Researcher: The target is a tetratricopeptide repeat protein from Cytophagales, possibly just one domain of it.

Target sequence: MINSLFASLLLTSAVPAAETEAHSPYALPTLRRHFRQAAQDEAASRQFHQLMSQYTAQDAVVLAYKAASEAILAKHTGGLFDKLDRVKAAGRQFEQAVALDPRHPEIRFLRFSVESNLPGFLGASKHVEEDKHLLVQTLLSHPKSGMDAEGFQVVRDYLLRGNHLTDEQAERLRKLPQ

Starting minibinder: DDDDDDENDPLGLGKALKRDAKLDVKNFKKAKKARAEGLSNLTDAEFEWMRALAEFAKEYLKRMQ

Backbone model:
């Protein structure tokens, strides 16, 4: 809930720390917030990229956010060629993340969000329809698909905001319970 | 459907790529003019690099249509 400071504390339940609630910089709610802010703001995109450049472990979802941070930073990289080079690097990083967890819907969502904005002739957007299909099925199966409530809201809102869905798909997604 | 750029390109990546392609073309036109007028400080290699970037950018813009 609200992260206040019992922190305290001594909690899990099992207890607790003397400190406030601990935050991992790579916890999923934190990564989702960074992604949203980076999409909107150059300084945020640089901060997110810097955070992700320090990640050295192998959690598939965190690696997908690292790939996404690379792609978003490309927006602010000077020159068409260097921008495209950074996008290709992000694609290789997405390949690594997908290899570790091939059907994870949040990984596929991040790849979709990058690839769906690229012209098809670049050969860097060959997964758009595949990822969209998986995402729509995941949303329609929520909560049985295993996606958490925040993840569901993020993915649904993204797909509805863009022009990626047929009118029928969009109607079905708008009617889903939270 | 260009009016929905933010809805179809929420990350702004496609817009940024297109903007930089246009700038690469424009910058080479300026470099060509400066060289023809004897005002360029570019080496031959730098000029050819700018030409290559502009040619790539022109193809990018052509395929975007």
């Amino acid at each position: 809930m609200i992260n206040s400071l019992f922190a305290s504390l001594l909690l899990t339940s099992a207890v607790p720390a003397a400190e406030t609630e601990a935050h991992s910089p790579y916890a999923l709610p934190t990564l989702r917030r960074h992604f949203r802010q980076a999409a909107q703001d150059e300084a945020a995109s640089r901060q997110f990229h810097q955070l992700m450049s320090q990640y050295t472990a192998q959690d598939a979802v965190v690696l997908a956010y690292k790939a996404a941070s690379e792609a978003i930073l490309a927006k602010h990289t000077g020159g068409l060629f260097d921008k495209l080079d950074r996008v290709k690097a992000a694609g290789r990083q997405f390949e690594q993340a997908v290899a570790l967890d091939p059907r994870h819907p949040e990984i596929r969502f991040l790849r979709f969000s990058v690839e769906s904005n690229l012209p098809g002739f670049l050969g860097a957007s060959k997964h758009v329809e595949e990822d969209k299909h998986l995402l729509v099925q995941t949303l329609l199966s929520h909560p049985k698909s295993g996606m958490d409530a925040e993840g569901f809201q993020v993915v649904r809102d993204y797909l509805l905001r863009g022009n990626h869905l047929t009118d029928e798909q969009a109607e079905r997604l708008r009617k889903l319970p939270q | 459907d260009d009016d929905d750029d933010d809805e179809n390109d929420p990350l702004g990546l496609g817009k940024a790529l297109k903007r930089d392609a246009k700038l690469d073309v424009k910058n080479f036109k300026k470099a060509k003019k400066a060289r023809a007028e004897g005002l360029s400080n570019l080496t031959d290699a730098e000029f050819e690099w700018m030409r290559a970037l502009a040619e790539f950018a022109k193809e990018y813009l052509k395929r975007m249509q």

Modeller: Every structure and binding outcome discussed here is computed rather than measured.

Researcher: Evaluate the effect of L53Q, in the binder's second helix, on affinity.

Modeller: Predicted affinity increases greatly. The starting design has no reliable pose, whereas Gln53 lies against target Gly79, Leu80 and Phe81 and hydrogen-bonds to the backbone of the latter two. Leucine's side chain cannot make those bonds, so the amide probably anchors the binder. This mutant becomes the parent sequence.

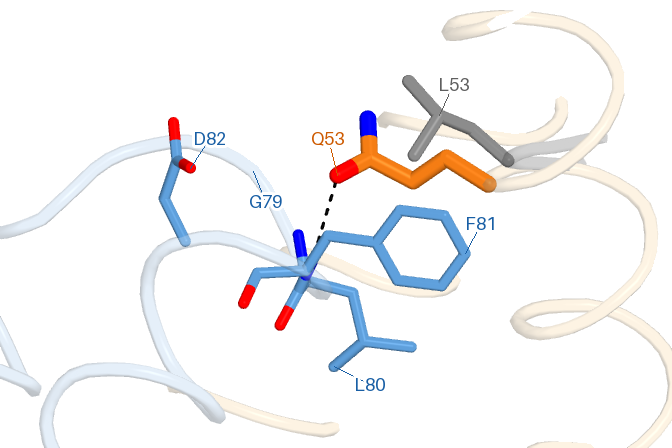
L53Q beside target Gly79, Leu80, Phe81 and Asp82, with the old side chain gray, the new one orange and target residues blue. Throughout, dashed lines are the polar contacts of just the one model drawn; the text follows the consensus of the predictions, so the two can differ.

Researcher: Describe the binding consequence of M64Y, near that helix's end.

Modeller: Decline, as predicted. Met64 rests on target Pro119 and Phe121, while tyrosine keeps only Pro119. Flexible methionine may follow this surface better than a rigid ring. Binder Leu11 gains target Phe35, but Met64 stays.

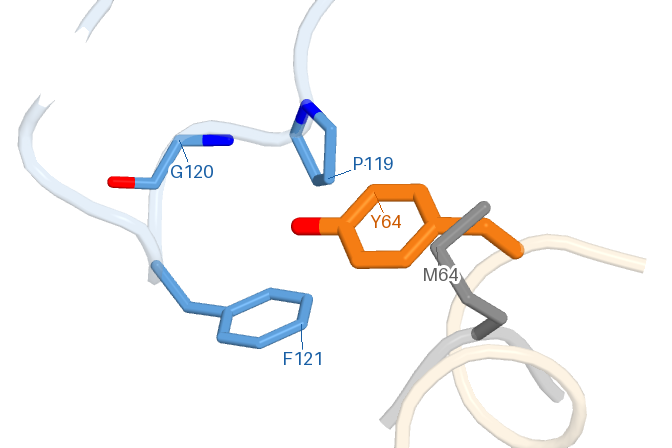
M64Y with target Pro119, Gly120 and Phe121.

Researcher: Is binding stronger or weaker with L11A, A16L, D24E and Q53S together?

Modeller: Much weaker in the prediction, with no dependable pose. In the parent sequence, loop residue Leu11 sits on target Ser113 and Val114, first-helix Ala16 meets target Lys75, and Asp24 and Gln53 both bond to target Leu80's backbone. Changing their size or reach could disturb any of these, so no single replacement takes the blame.

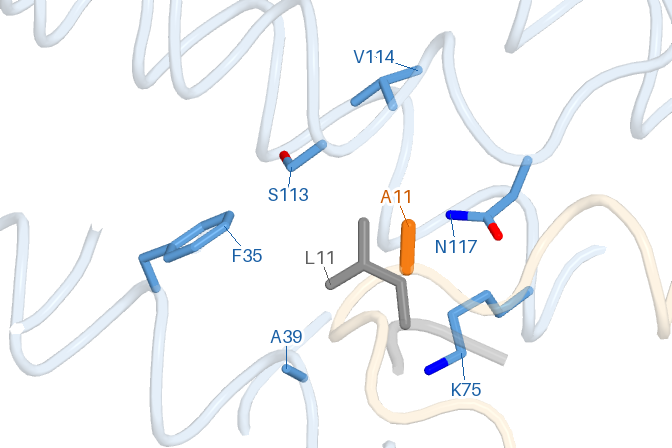
L11A with target Phe35, Ala39, Lys75, Ser113, Val114 and Asn117.

Researcher: Is combining L13F, Q53G, F56E and A57E likely to hurt the interaction?

Modeller: Yes, it likely hurts badly, and no convincing pose remains. Binder Leu13 normally nestles among target Ala74, Lys75, Val87 and Leu118, Phe56 covers target Leu80, Phe81 and Leu84, and Ala57 grazes Leu80. The mutant enlarges Leu13, removes the Gln53 amide and brings charges to a greasy surface. Each is a plausible cause.

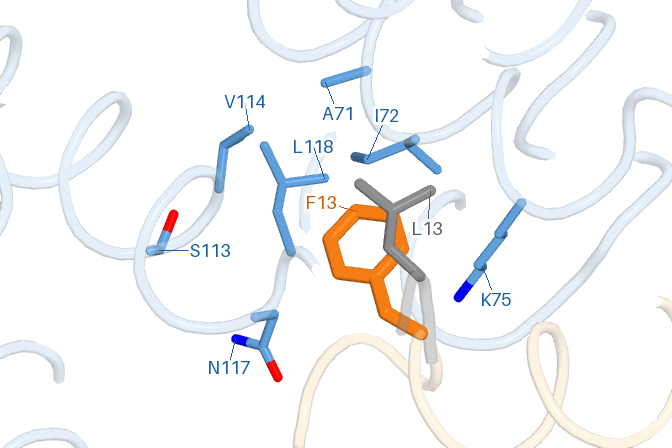
L13F with target Ala71, Ile72, Lys75, Val114 and Leu118.

Researcher: Give me a call on D9I, in the binder's opening loop: keep, cut or indifferent?

Modeller: Cut; modelled binding worsens. Asp9 lies against target Asn117, whereas isoleucine only brushes target Tyr158. Binder Asn8 also loses its hydrogen bond to target Asn163's backbone, although Leu11 gains target Phe35 and Ile72. Aspartate may suit the polar neighbour or help shape the loop.

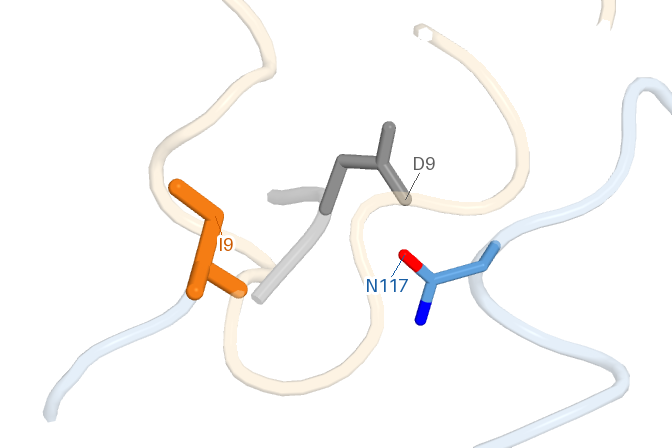
D9I with target Asn117.

Researcher: What effect does G12Q, in the same loop, have on affinity?

Modeller: No discernible effect is predicted. Gly12 skims target Lys75 and Asn117, and glutamine finds no lasting partner. The loop appears to trade contacts: Asn8 gives up its bond to target Asn163's backbone, while Asp9 gains one to target Asn117. The parent sequence stands.

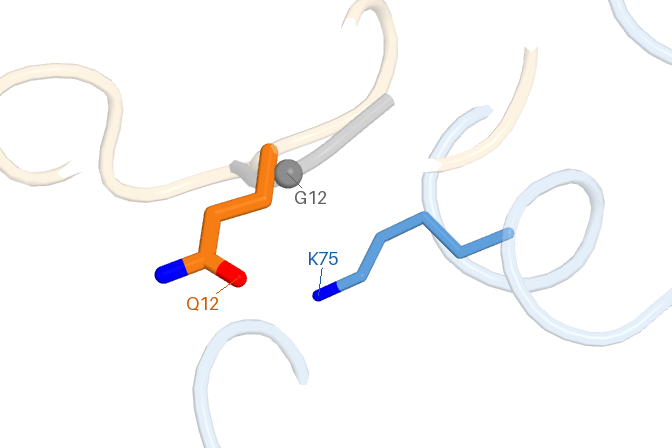
G12Q with target Lys75.

Researcher: What is the consequence of R19Q in the first helix?

Modeller: None, by prediction. Arg19 hardly reaches target Lys75 and glutamine has no persistent contact, so this charge seems to matter little. Arg19 remains.

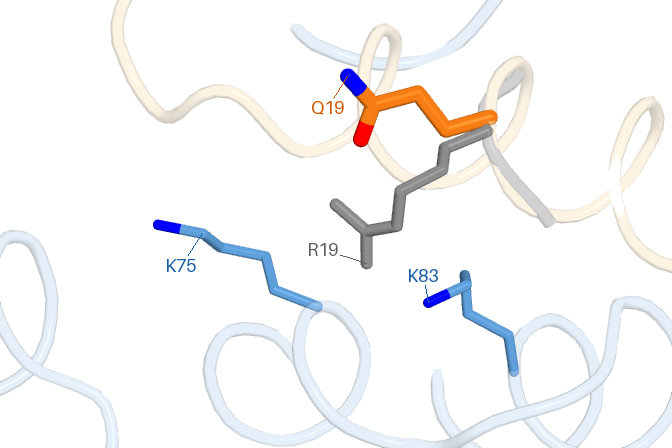
R19Q with target Lys75 and Lys83.

Researcher: Stronger or weaker with L17D, also in that helix?

Modeller: Far weaker, as modelled. Leu17 fits against target Leu80, Lys83 and Leu84. Aspartate holds none of them, the binder shifts, and its loop loses contacts with target Lys75, Tyr158 and Asn163. Despite the nearby lysine, a charge seems to cost too much on this largely hydrophobic patch. It is dropped.

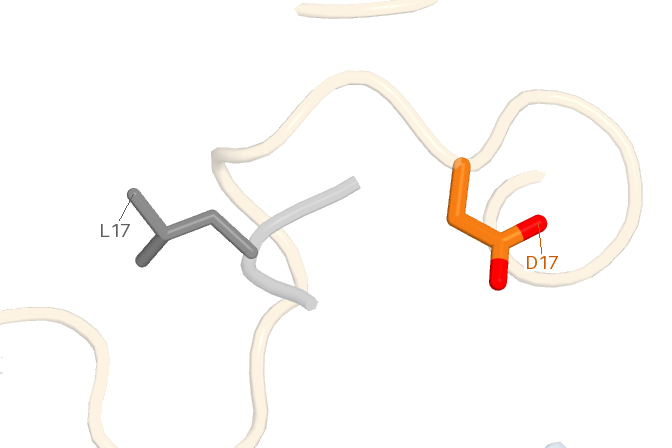
L17D, with the old binder laid onto the new pose and no target residue near enough to draw.

Researcher: Is D20N, a turn further along, likely to hurt?

Modeller: No, the predicted interaction stays about the same. Asp20 forms a salt bridge with target Lys83 and a hydrogen bond to target Gly79's backbone. Asparagine touches both residues without either bond, suggesting those bonds add little net benefit. The parent sequence is unchanged.

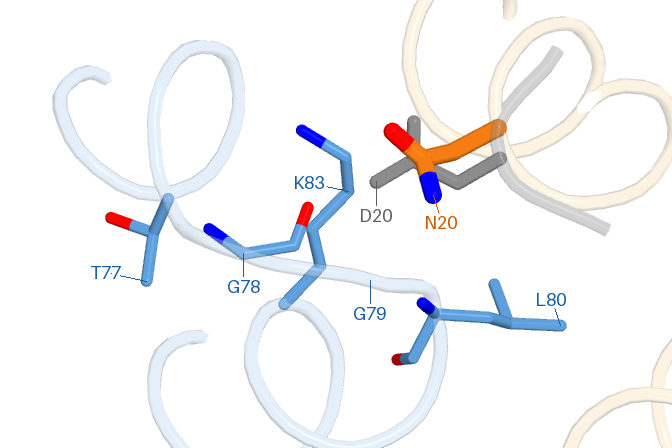
D20N with target Gly79, Leu80 and Lys83.

Researcher: Keep, cut or indifferent on E7M, L13V, L17I and Y60F together?

Modeller: Cut; computed binding worsens sharply. Met7 loses glutamate's faint contacts, Val13 only grazes the pocket leucine filled, and Ile17 lets go of target Leu80. In the second helix, Phe60 loses target Leu80 and Pro119 while gaining Leu84, and Gln53 no longer bonds to Leu80. Modest changes in shape may add up, but their shares cannot be separated.

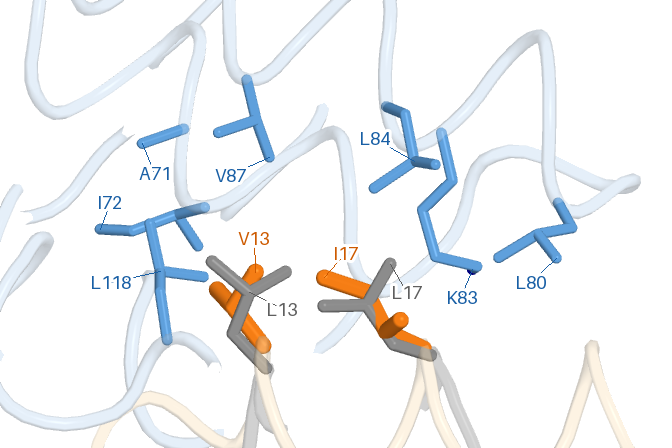
L13V and L17I with target Ala71, Ile72, Leu80, Lys83, Leu84, Val87 and Leu118.

Researcher: Evaluate the effect of A16F on affinity.

Modeller: Predicted affinity falls steeply, and the mutant has no reliable pose. Ala16 sits against target Lys75, probably with too little room for a ring. That also fits the earlier mutant containing A16L. Alanine stays.

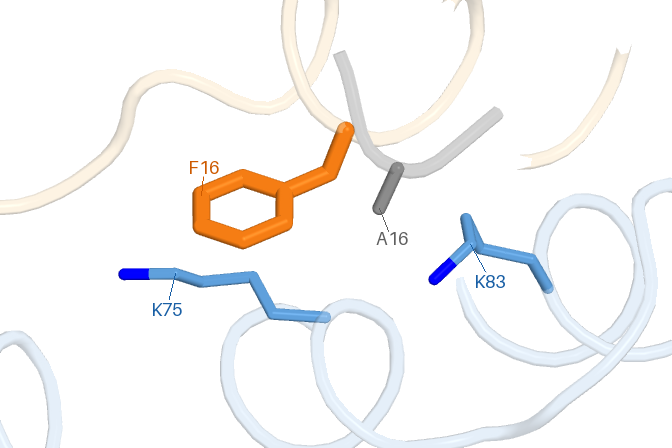
A16F with target Lys75 and Lys83.

Researcher: Sum up the binding consequence of Y60W.

Modeller: Decline, and a large one, in the prediction. Tryptophan keeps tyrosine's contacts with target Leu80, Pro119, Phe121 and Leu122 and adds Leu84, while binder Met64 loses Phe121. The bigger ring may displace its neighbour, though the contacts hardly explain so large a drop. Tyr60 stays.

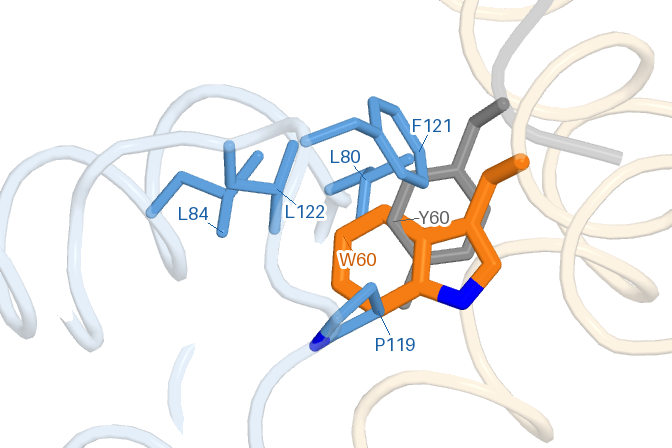
Y60W with target Leu80, Leu84, Pro119, Phe121 and Leu122.

Researcher: Which word fits L17Q, stronger or weaker?

Modeller: Weaker, by a wide predicted margin, so it is discarded. Leucine's packing on target Leu80, Lys83 and Leu84 gives way to no trustworthy pose. Since glutamine is neutral, polarity itself appears unwelcome here, beyond aspartate's charge.

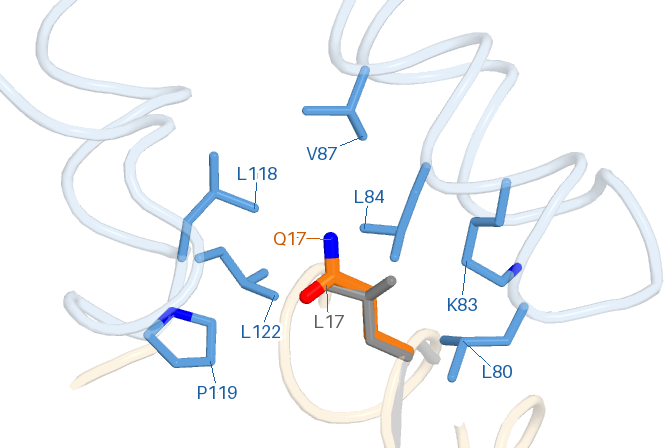
L17Q laid onto the earlier design's pose, with target Leu80, Lys83, Leu84, Val87 and Leu118.

Researcher: Are E7P, G14N, D20A and V25I together likely to hurt?

Modeller: No, they are predicted to help. Pro7 settles on target Arg161, which glutamate only skimmed. Asn14 brushes target Asn117 and Pro119, Ala20 trades aspartate's polar bonds for packing on target Leu80 and Lys83, and Ile25, like valine, has no stable contact. Proline may stiffen the loop and alanine favor the helix, but neither effect is isolated. All four enter the parent sequence.

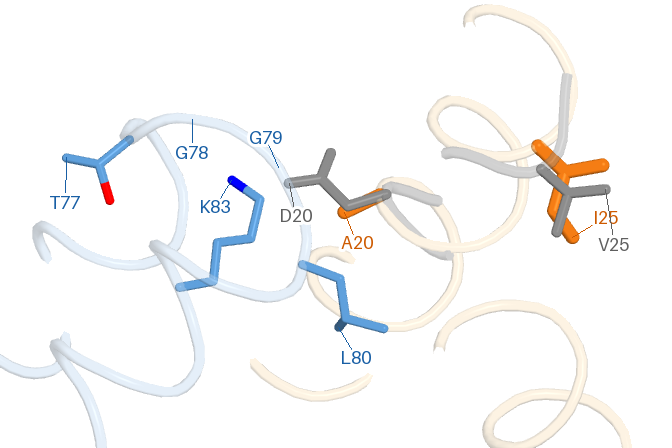
D20A and V25I with target Gly79, Leu80 and Lys83.

Researcher: What is your call on P7R?

Modeller: Indifferent; predicted binding is flat. Arginine swaps proline's packing on target Arg161 for a hydrogen bond to its backbone, while binder Asp9 loses target Asn117. Proline is retained, though apparently not essential.

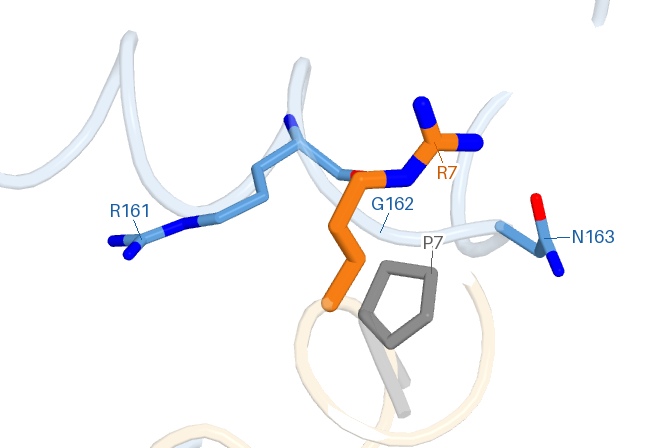
P7R with target Arg161, Gly162 and Asn163.

Researcher: How does L17F affect affinity?

Modeller: There is no discernible change in the prediction. Phenylalanine keeps target Leu80 and Lys83 and exchanges Leu84 for Val87. Set beside aspartate and glutamine, this suggests the site needs hydrophobic bulk but allows some variation in shape. Leu17 stays.

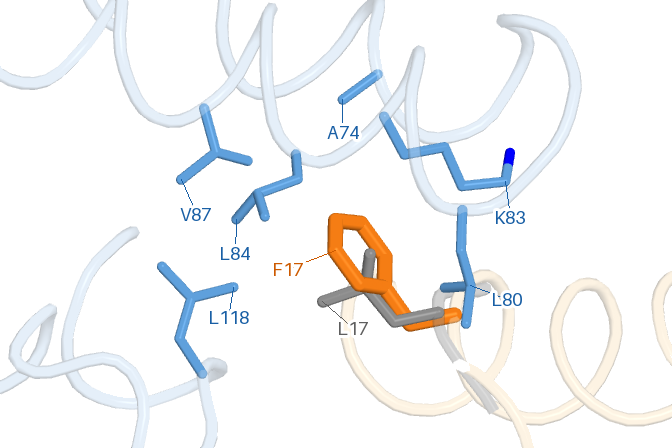
L17F with target Leu80, Lys83, Leu84 and Val87.

Researcher: A verdict on W49Y, in the second helix?

Modeller: Improvement, as computed. Both rings lie on target Phe81, so the contacts do not explain the gain, though the smaller tyrosine may fit more comfortably. This mutant becomes the parent sequence.

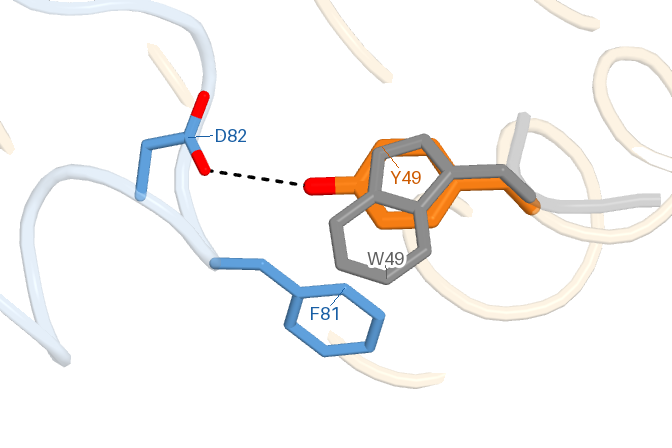
W49Y with target Phe81 and Asp82.

Researcher: Stronger or weaker with P7E?

Modeller: Neither; predicted binding is about equal. In this parent sequence Pro7 only grazes target Arg161 and Gly162, and glutamate holds no contact. Restoring the original residue costs little, which suggests proline is not sustaining the earlier gain. Pro7 is kept.

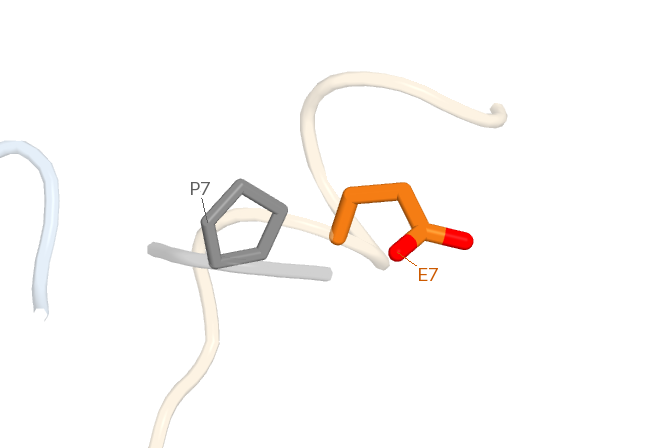
P7E, with the old binder laid onto the new pose and no target residue near enough to draw.

Researcher: Which design is best overall?

Modeller: The one carrying E7P, G14N, D20A, V25I, W49Y and L53Q. It has a confidently modelled interface and is predicted to bind far better than the start.

Final sequence: DDDDDDPNDPLGLNKALKRAAKLDIKNFKKAKKARAEGLSNLTDAEFEYMRAQAEFAKEYLKRMQ

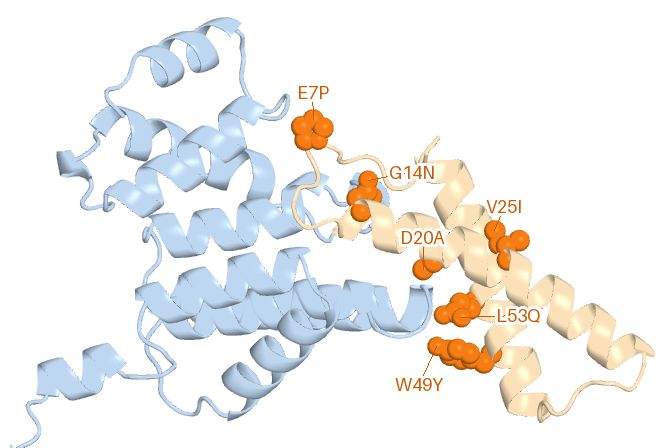
The whole final complex, with the target pale blue, the binder pale orange and side chains that differ from the start as orange spheres.

Researcher: What does this target want from a binder?

Modeller: The predictions favor hydrophobic packing around target Leu80, Phe81 and Leu84, secured by hydrogen bonds to the target's backbone from binder Gln53 and Asp24. Binder Tyr49, Ala52 and Phe56 surround Phe81, with tyrosine preferred to tryptophan at 49. Position 17 needs a hydrophobic residue such as leucine or phenylalanine, and 16 does best kept small.

Binder Tyr60 and Met64 cover target Pro119 and Phe121. Leu11 packs on target Phe35, Ile72, Ser113 and Val114, and Leu13 on Val87 and Leu118, although neither leucine is tested alone. In the loop, Asn8 bonds to target Asn163, Pro10 rests on target Tyr158, and aspartate is preferred to isoleucine at 9.

Binder positions 7, 12, 19 and 20 tolerate the replacements tried, and the salt bridge to target Lys83 looks dispensable. The predictions argue against polar residues at 17, bulk at 16, tryptophan at 60 and tyrosine at 64.